Interviewer: The target is a GNAT family acetyltransferase from Streptococcus, with this sequence: MEITAFEERYQSQVIDFILRIQQEEFELSISLDEQPDLLDIKKYYPNRFWLATEKEQVIGCIGLVLLDNDNVALKKMFVHSAARQKGVGKLLMVQFMNYCQKCGIHSVFLGTTSRFKAAQYFYQKVGFAEITKDNLPDDFPILDVDDRFYQFHLN

The starting design is a 63-residue minibinder: SYISVEFDDDGRIKEITAEIAEGASSAETAKINLLLAYLREEFGIRKFSEDERRSIERIIREN

A model of the two together, with the target as the first chain:
Amino acid sequence: MEITAFEERYQSQVIDFILRIQQEEFELSISLDEQPDLLDIKKYYPNRFWLATEKEQVIGCIGLVLLDNDNVALKKMFVHSAARQKGVGKLLMVQFMNYCQKCGIHSVFLGTTSRFKAAQYFYQKVGFAEITKDNLPDDFPILDVDDRFYQFHLN
Amino acid sequence: SYISVEFDDDGRIKEITAEIAEGASSAETAKINLLLAYLREEFGIRKFSEDERRSIERIIREN
Repeated sequence: MEITAFEERYQSQVIDFILRIQQEEFELSISLDEQPDLLDIKKYYPNRFWLATEKEQVIGCIGLVLLDNDNVALKKMFVHSAARQKGVGKLLMVQFMNYCQKCGIHSVFLGTTSRFKAAQYFYQKVGFAEITKDNLPDDFPILDVDDRFYQFHLN
Repeated sequence: SYISVEFDDDGRIKEITAEIAEGASSAETAKINLLLAYLREEFGIRKFSEDERRSIERIIREN
């Protein structure tokens, strides 16, 4: 298992990976049209999208979106169901936090659905605190399906 | 701050050593704690392949 930066050869595999989790596993009412960032990961996440791969198969991902005022949004954090007990999420978060440290990021914000109970527990264990929607930065990219929001203060 | 891991001949974690520097940022602290949590869950249980050990060592070195 390896943690690597996104490469174009994974573009369609990442789309299928994420949509399968969103639509099939969790039965969310979300389409690809509502997620234009997935259509062109290199454009929306230049050098800010990381993969966990096993034998060239995507088993996890995490993306970082730059916001104003040295804030970031954590987006597209998914781990294959069969890999969720192997610590893949921890290693992806290490890559994410390393980028934040190097760039002097002030805060990390994220939105998630209440259906992702394991993810919420994970964010809380990392040290994210739940916040209300009103406390998000004005430029945070809210998805309609997201109803729970979190912040990690870096500095 | 640092974290290091030692593997035995079977590929199991033999020893984990970590220190968070005084004045470490929240990001640095989170990275070390995440790596510690990852390594501690597998301590003495999982056999890591040679490729898996190299990947962990790379992640530690680069962070």

How does it sit?

Designer: Binder helix 1 lays Leu34, Leu35 and Tyr38 against the target helix bearing Lys90, Leu91 and Val94, while Lys31 hydrogen-bonds to the target's Asn98 and Gln101. Helix 2 brings Ser55 to the target's N-terminus and Ile59 to its Leu91. All structures and binding changes here are computed, not measured.

Interviewer: What does S26P do?

Designer: It gives a better predicted binder, which becomes the incumbent, the design to beat. Ser26, in helix 1, touches the target's Leu154. Proline keeps that contact and adds Phe152, while binder Ala27 also reaches Leu154. Its nonpolar ring probably suits this hydrophobic patch.

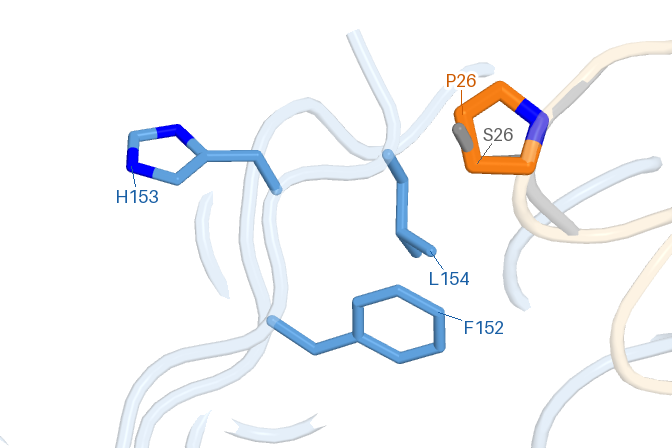
S26P beside target Phe152, His153 and Leu154, with the old side chain gray, the new one orange and target residues blue. In every panel, a dashed line is a polar contact in that particular model; some don't hold up in repeat predictions, and the text doesn't count them.

Interviewer: And A30M/N63Q on top of that?

Designer: The modelled interface improves, and both are kept. Ala30 in helix 1 reaches only the target's Phe152, whereas methionine also meets Met93, Met97, Val126 and Phe128. Loop residue 63 only grazes the target either way. Filling that hydrophobic pocket is the likely benefit, though the substitutions come together and other contacts shift, with Pro26 leaving Leu154.

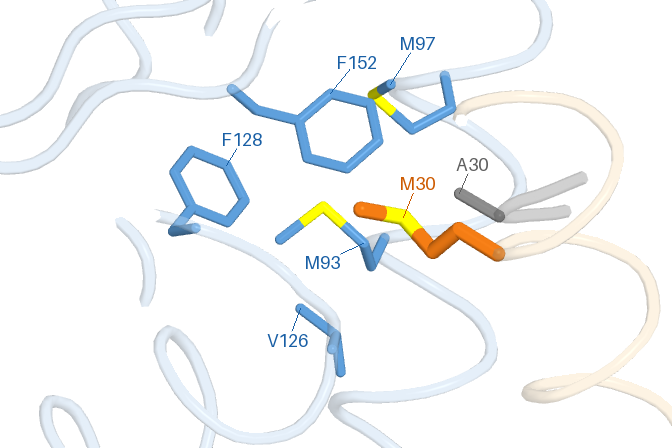
A30M with target Met93, Met97, Val126, Phe128 and Phe152.

Interviewer: How does L34W/E41D fare?

Designer: It is a large predicted loss, with no reliable pose. In the incumbent's helix 1, Leu34 nestles among the target's Lys90, Met93, Val94, Phe122 and Val126, and Glu41 forms a salt bridge with Lys90. Tryptophan may be too bulky, or aspartate too short for the bridge.

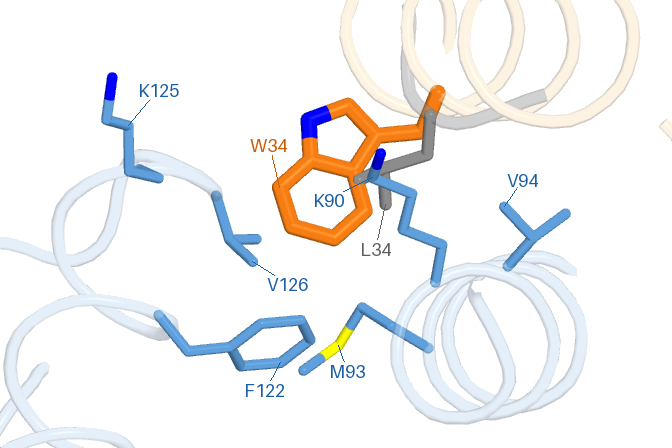
L34W with target Lys90, Met93, Val94, Phe122 and Val126.

Interviewer: What about A27V/K31R?

Designer: This variant scores far below the incumbent and cannot be placed with confidence. Ala27 normally lies against the target's Gln101 and Leu154, while Lys31 rests on Met97 and hydrogen-bonds to Asn98 and Gln101. Branched valine is less comfortable in a helix, and arginine has a larger charged tip, but either could be responsible.

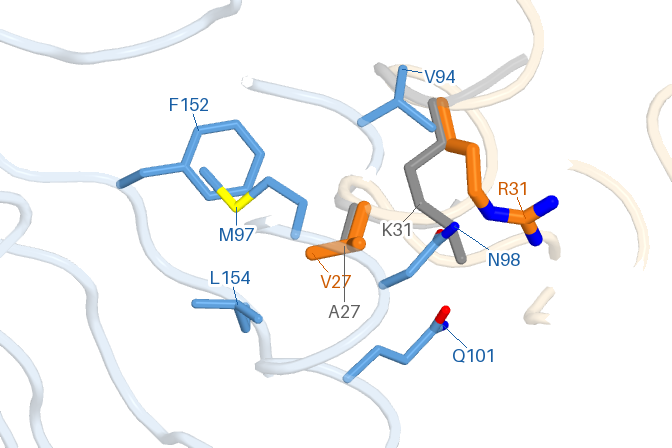
A27V/K31R near target Met97, Asn98, Gln101 and Leu154.

Interviewer: What happens with D51S/E62Q?

Designer: The variant is expected to be a stronger binder and takes over as incumbent. In helix 2, Asp51 sits near the target's Glu2, two negative charges together, and serine replaces that with a hydrogen bond. Glu62 only brushes the target, while glutamine hydrogen-bonds to its Gln95 and Asn98. Either could help, and the predicted gain comes despite binder Glu41 losing its salt bridge.

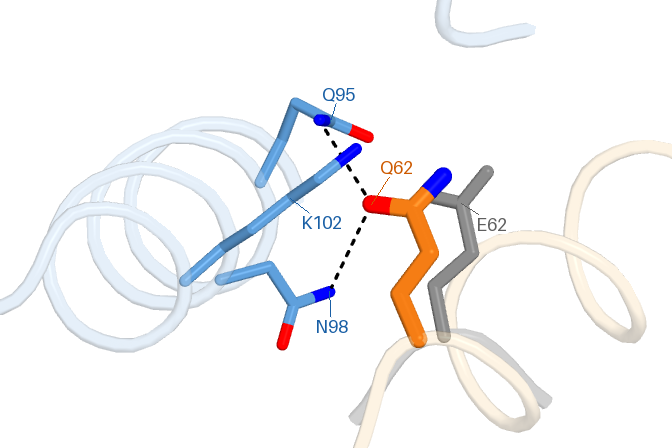
E62Q with target Gln95, Asn98 and Lys102.

Interviewer: And A27V/L34Y?

Designer: The modelled interface deteriorates sharply, leaving no trustworthy pose. Tyrosine may not fit where Leu34 meets the target's Met93, Val94 and Val126. But valine again replaces Ala27 beside the target's Gln101 and Leu154, so the blame cannot be assigned.

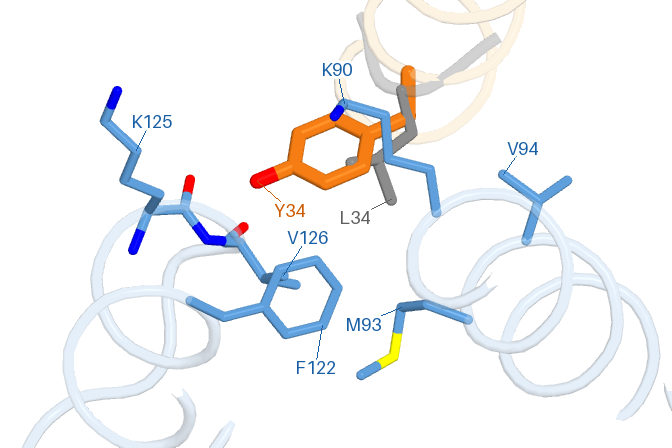
L34Y with target Lys90, Met93, Val94, Phe122 and Val126.

Interviewer: Where does Y38A/R58A/Q62M land?

Designer: It is a poorer predicted binder. Tyr38 in helix 1 spans the target's Met1, Gly87 and Leu91, whereas alanine touches Lys90 and Leu91. In helix 2, residue 58 loses its hydrogen bond to the target's Ile3 backbone, and Met62 stays against Asn98 without glutamine's hydrogen bonds. Lost packing and lost polar contacts may both contribute.

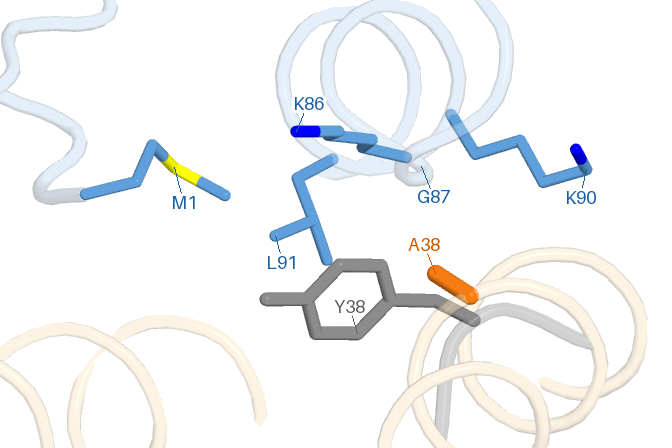
Y38A with target Met1, Gly87, Lys90 and Leu91.

Interviewer: What comes of E28D/K31T/I59L?

Designer: A predicted gain, so all three are carried forward. In helix 1, Asp28 hydrogen-bonds to the target's Gln101, which Glu28 scarcely reaches. Thr31 keeps Met97 but gives up lysine's hydrogen bonds. In helix 2, Leu59 retains isoleucine's contacts with the target's Ile3, Val94 and Asn98, adding Leu91 and Gln95, although binder Gln62 loses its bond to Gln95. Leucine's shape may fit better, but no substitution is isolated.

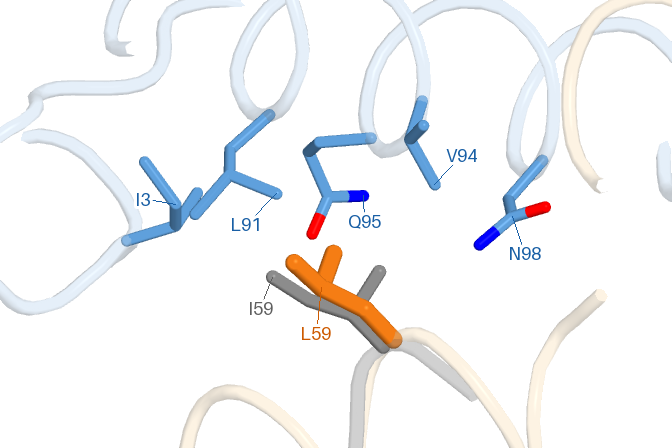
I59L with target Ile3, Leu91, Val94, Gln95 and Asn98.

Interviewer: How about L35M/Q62T?

Designer: It scores about level with the incumbent, which stays. Met35 in helix 1 adds the target's Leu91 to leucine's contact with Val94, and Thr62 hydrogen-bonds to Asn98, which Gln62 now only leans on. The extra contacts bring no net predicted benefit.

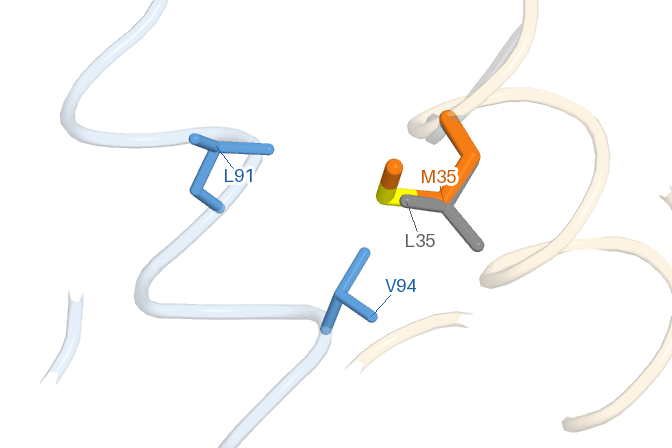
L35M with target Leu91 and Val94.

Interviewer: And S55W/Q62I?

Designer: That variant is expected to be a much weaker binder. Ser55 in helix 2 now hydrogen-bonds to the target's Ile3 backbone. Tryptophan trades that bond for packing against Ile3 and Leu91, and binder Leu59 loses Leu91, Gln95 and its backbone bond to Asn98. Ile62 still touches Asn98. The large ring plausibly displaces helix 2, though isoleucine may share the blame.

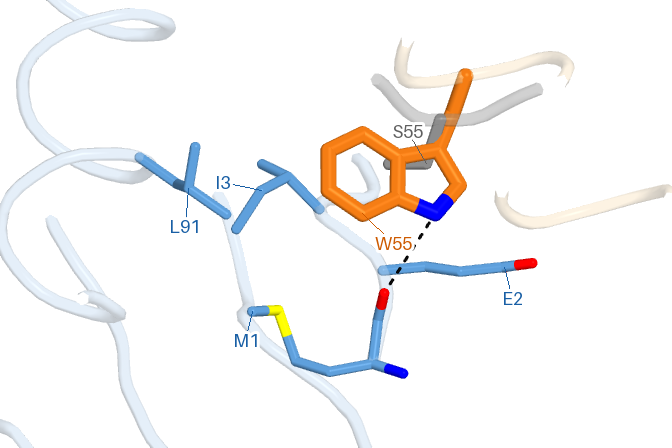
S55W with target Met1, Glu2, Ile3 and Leu91.

Interviewer: What does Q62E do alone?

Designer: Predicted binding is essentially unchanged, so Gln62 stays. The restored glutamate only skims the target's Gln95 and Asn98, while binder Arg58 picks up a hydrogen bond to Gln95. Position 62 seems tolerant, which hints that D51S matters more in the earlier pair, although the background differs.

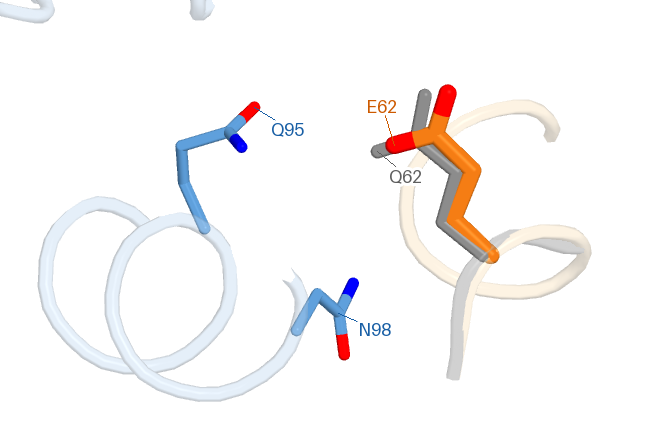
Q62E with target Gln95 and Asn98.

Interviewer: And Y38D?

Designer: The predicted loss is large, and no dependable pose emerges. Tyrosine's ring covers the target's Met1, Gly87 and Leu91. Aspartate is short and charged, so it probably both removes that packing and brings a carboxylate to a largely nonpolar surface. Here the single substitution accounts for the result.

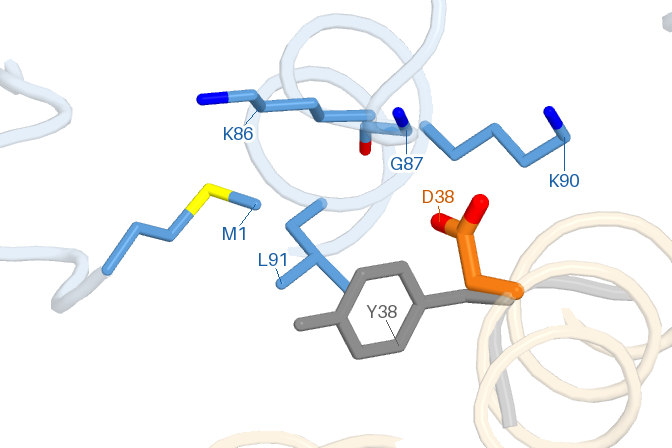
Y38D, overlaid on the incumbent's pose, with target Met1, Gly87, Lys90 and Leu91.

Interviewer: What is the result for S51K/E52H?

Designer: A far poorer predicted binder. Lysine might seem a natural partner for the target's Glu2, but it only rests against it, losing serine's hydrogen bond without forming a salt bridge. His52 still touches the target's Met1 but lacks glutamate's bond to that backbone. Binder Tyr38 also loses Met1, and Met30 loses Met93. I infer that these helix 2 hydrogen bonds help seat the whole binder.

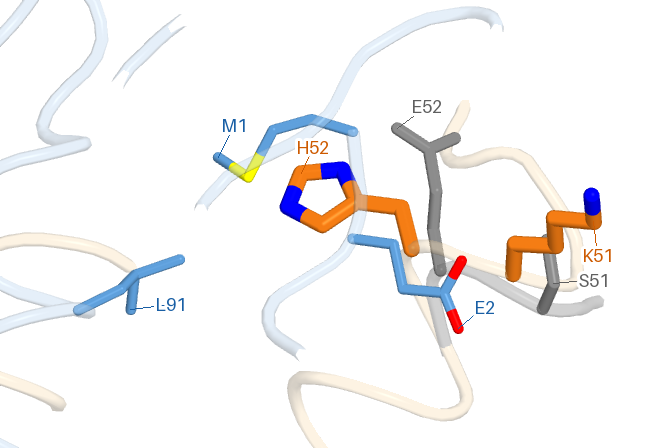
S51K/E52H with target Met1, Glu2 and Leu91.

Interviewer: How does A27Q compare?

Designer: The modelled interface holds steady, and Ala27 is retained. Glutamine touches the same target residues, Gln101 and Leu154. There is evidently room for a longer side chain, so if valine causes trouble here, branching is a likelier reason than size.

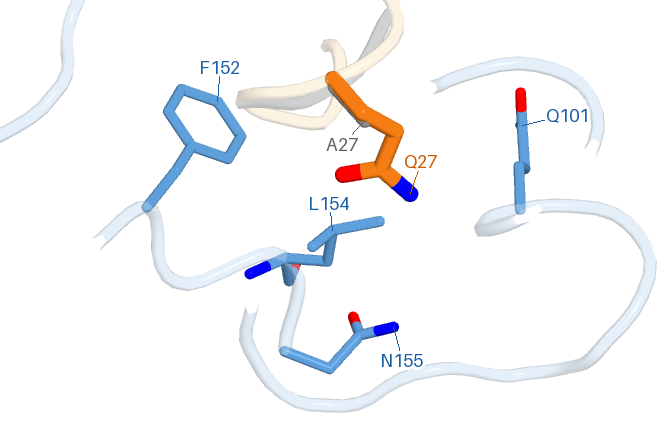
A27Q with target Gln101, Phe152, Leu154 and Asn155.

Interviewer: What about T31V/R58F/L59A?

Designer: It scores far below the incumbent. Ala59 keeps the backbone bond to the target's Asn98 but loses leucine's packing on Ile3, Leu91, Val94 and Gln95. Phe58 has no stable contact to replace arginine's bond to Ile3, and residue 31 shifts from the target's Met97 to Val94. Helix 2 probably loses much of its grip, though the individual effects cannot be separated.

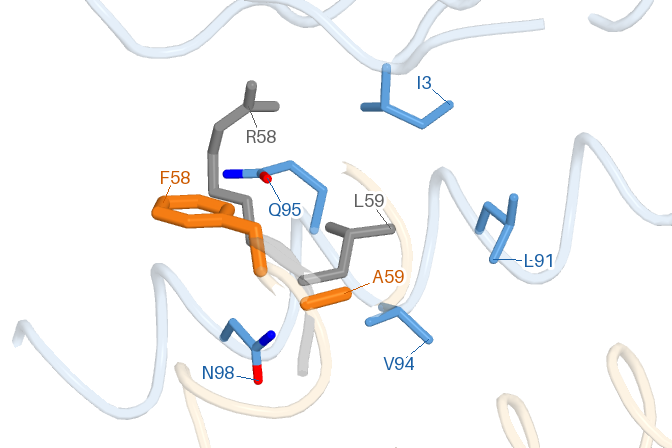
R58F/L59A with target Ile3, Leu91, Val94, Gln95 and Asn98.

Interviewer: And P26M/L34F?

Designer: The modelled interface deteriorates badly, and the pose is uncertain. The variant removes Pro26 from the target's Phe152 and substitutes an aromatic ring for Leu34, beside the target's Met93, Val94 and Phe122. Every aromatic at 34 accompanies a large predicted loss, suggesting a leucine-sized pocket, but each comes with another substitution.

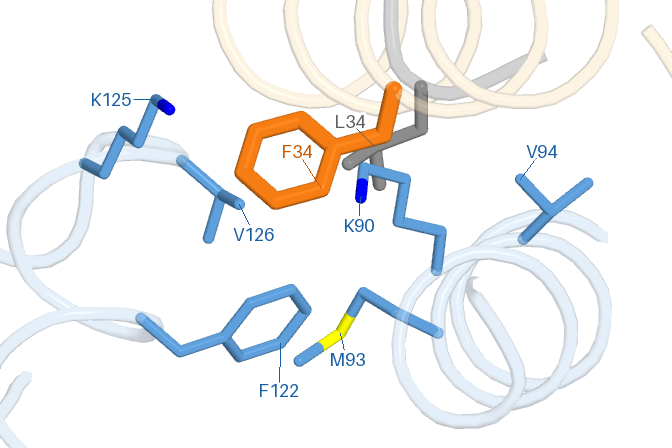
L34F, overlaid on the incumbent's pose, with target Lys90, Met93, Val94, Phe122 and Val126.

Interviewer: Which design comes out best overall?

Designer: The one carrying S26P/E28D/A30M/K31T/D51S/I59L/E62Q/N63Q. It is a far better predicted binder than the start, with a confidently modelled interface. Its sequence is: SYISVEFDDDGRIKEITAEIAEGASPADTMTINLLLAYLREEFGIRKFSESERRSIERLIRQQ

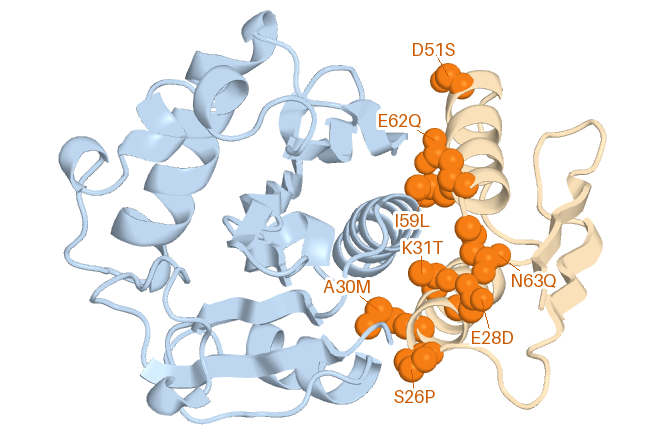
The whole final complex, with the target pale blue, the binder pale orange and side chains that differ from the start as orange spheres.

Interviewer: So what does this target want from a binder?

Designer: The predictions favor well-fitted hydrophobic side chains along helix 1: proline at 26 against the target's Phe152, methionine at 30 in the pocket around Met97 and Phe128, leucine at 34 by Met93 and Val94, and tyrosine at 38 over Gly87 and Leu91. On helix 2, they favor leucine at 59 against the target's Ile3, Leu91 and Val94.

Around that core they favor hydrogen-bonding side chains: Asp28 for the target's Gln101, and Ser51, Glu52, Ser55 and Arg58 for its N-terminal Met1, Glu2 and Ile3. Binder positions 35 and 62 allow some variation, and 27 accepts glutamine.

The clearest thing to avoid is aspartate at 38. With less certainty, because the substitutions come in combinations, the predictions also argue against aromatics at 34, valine at 27, bulk at 55, alanine at 59, and aspartate or lysine at 51.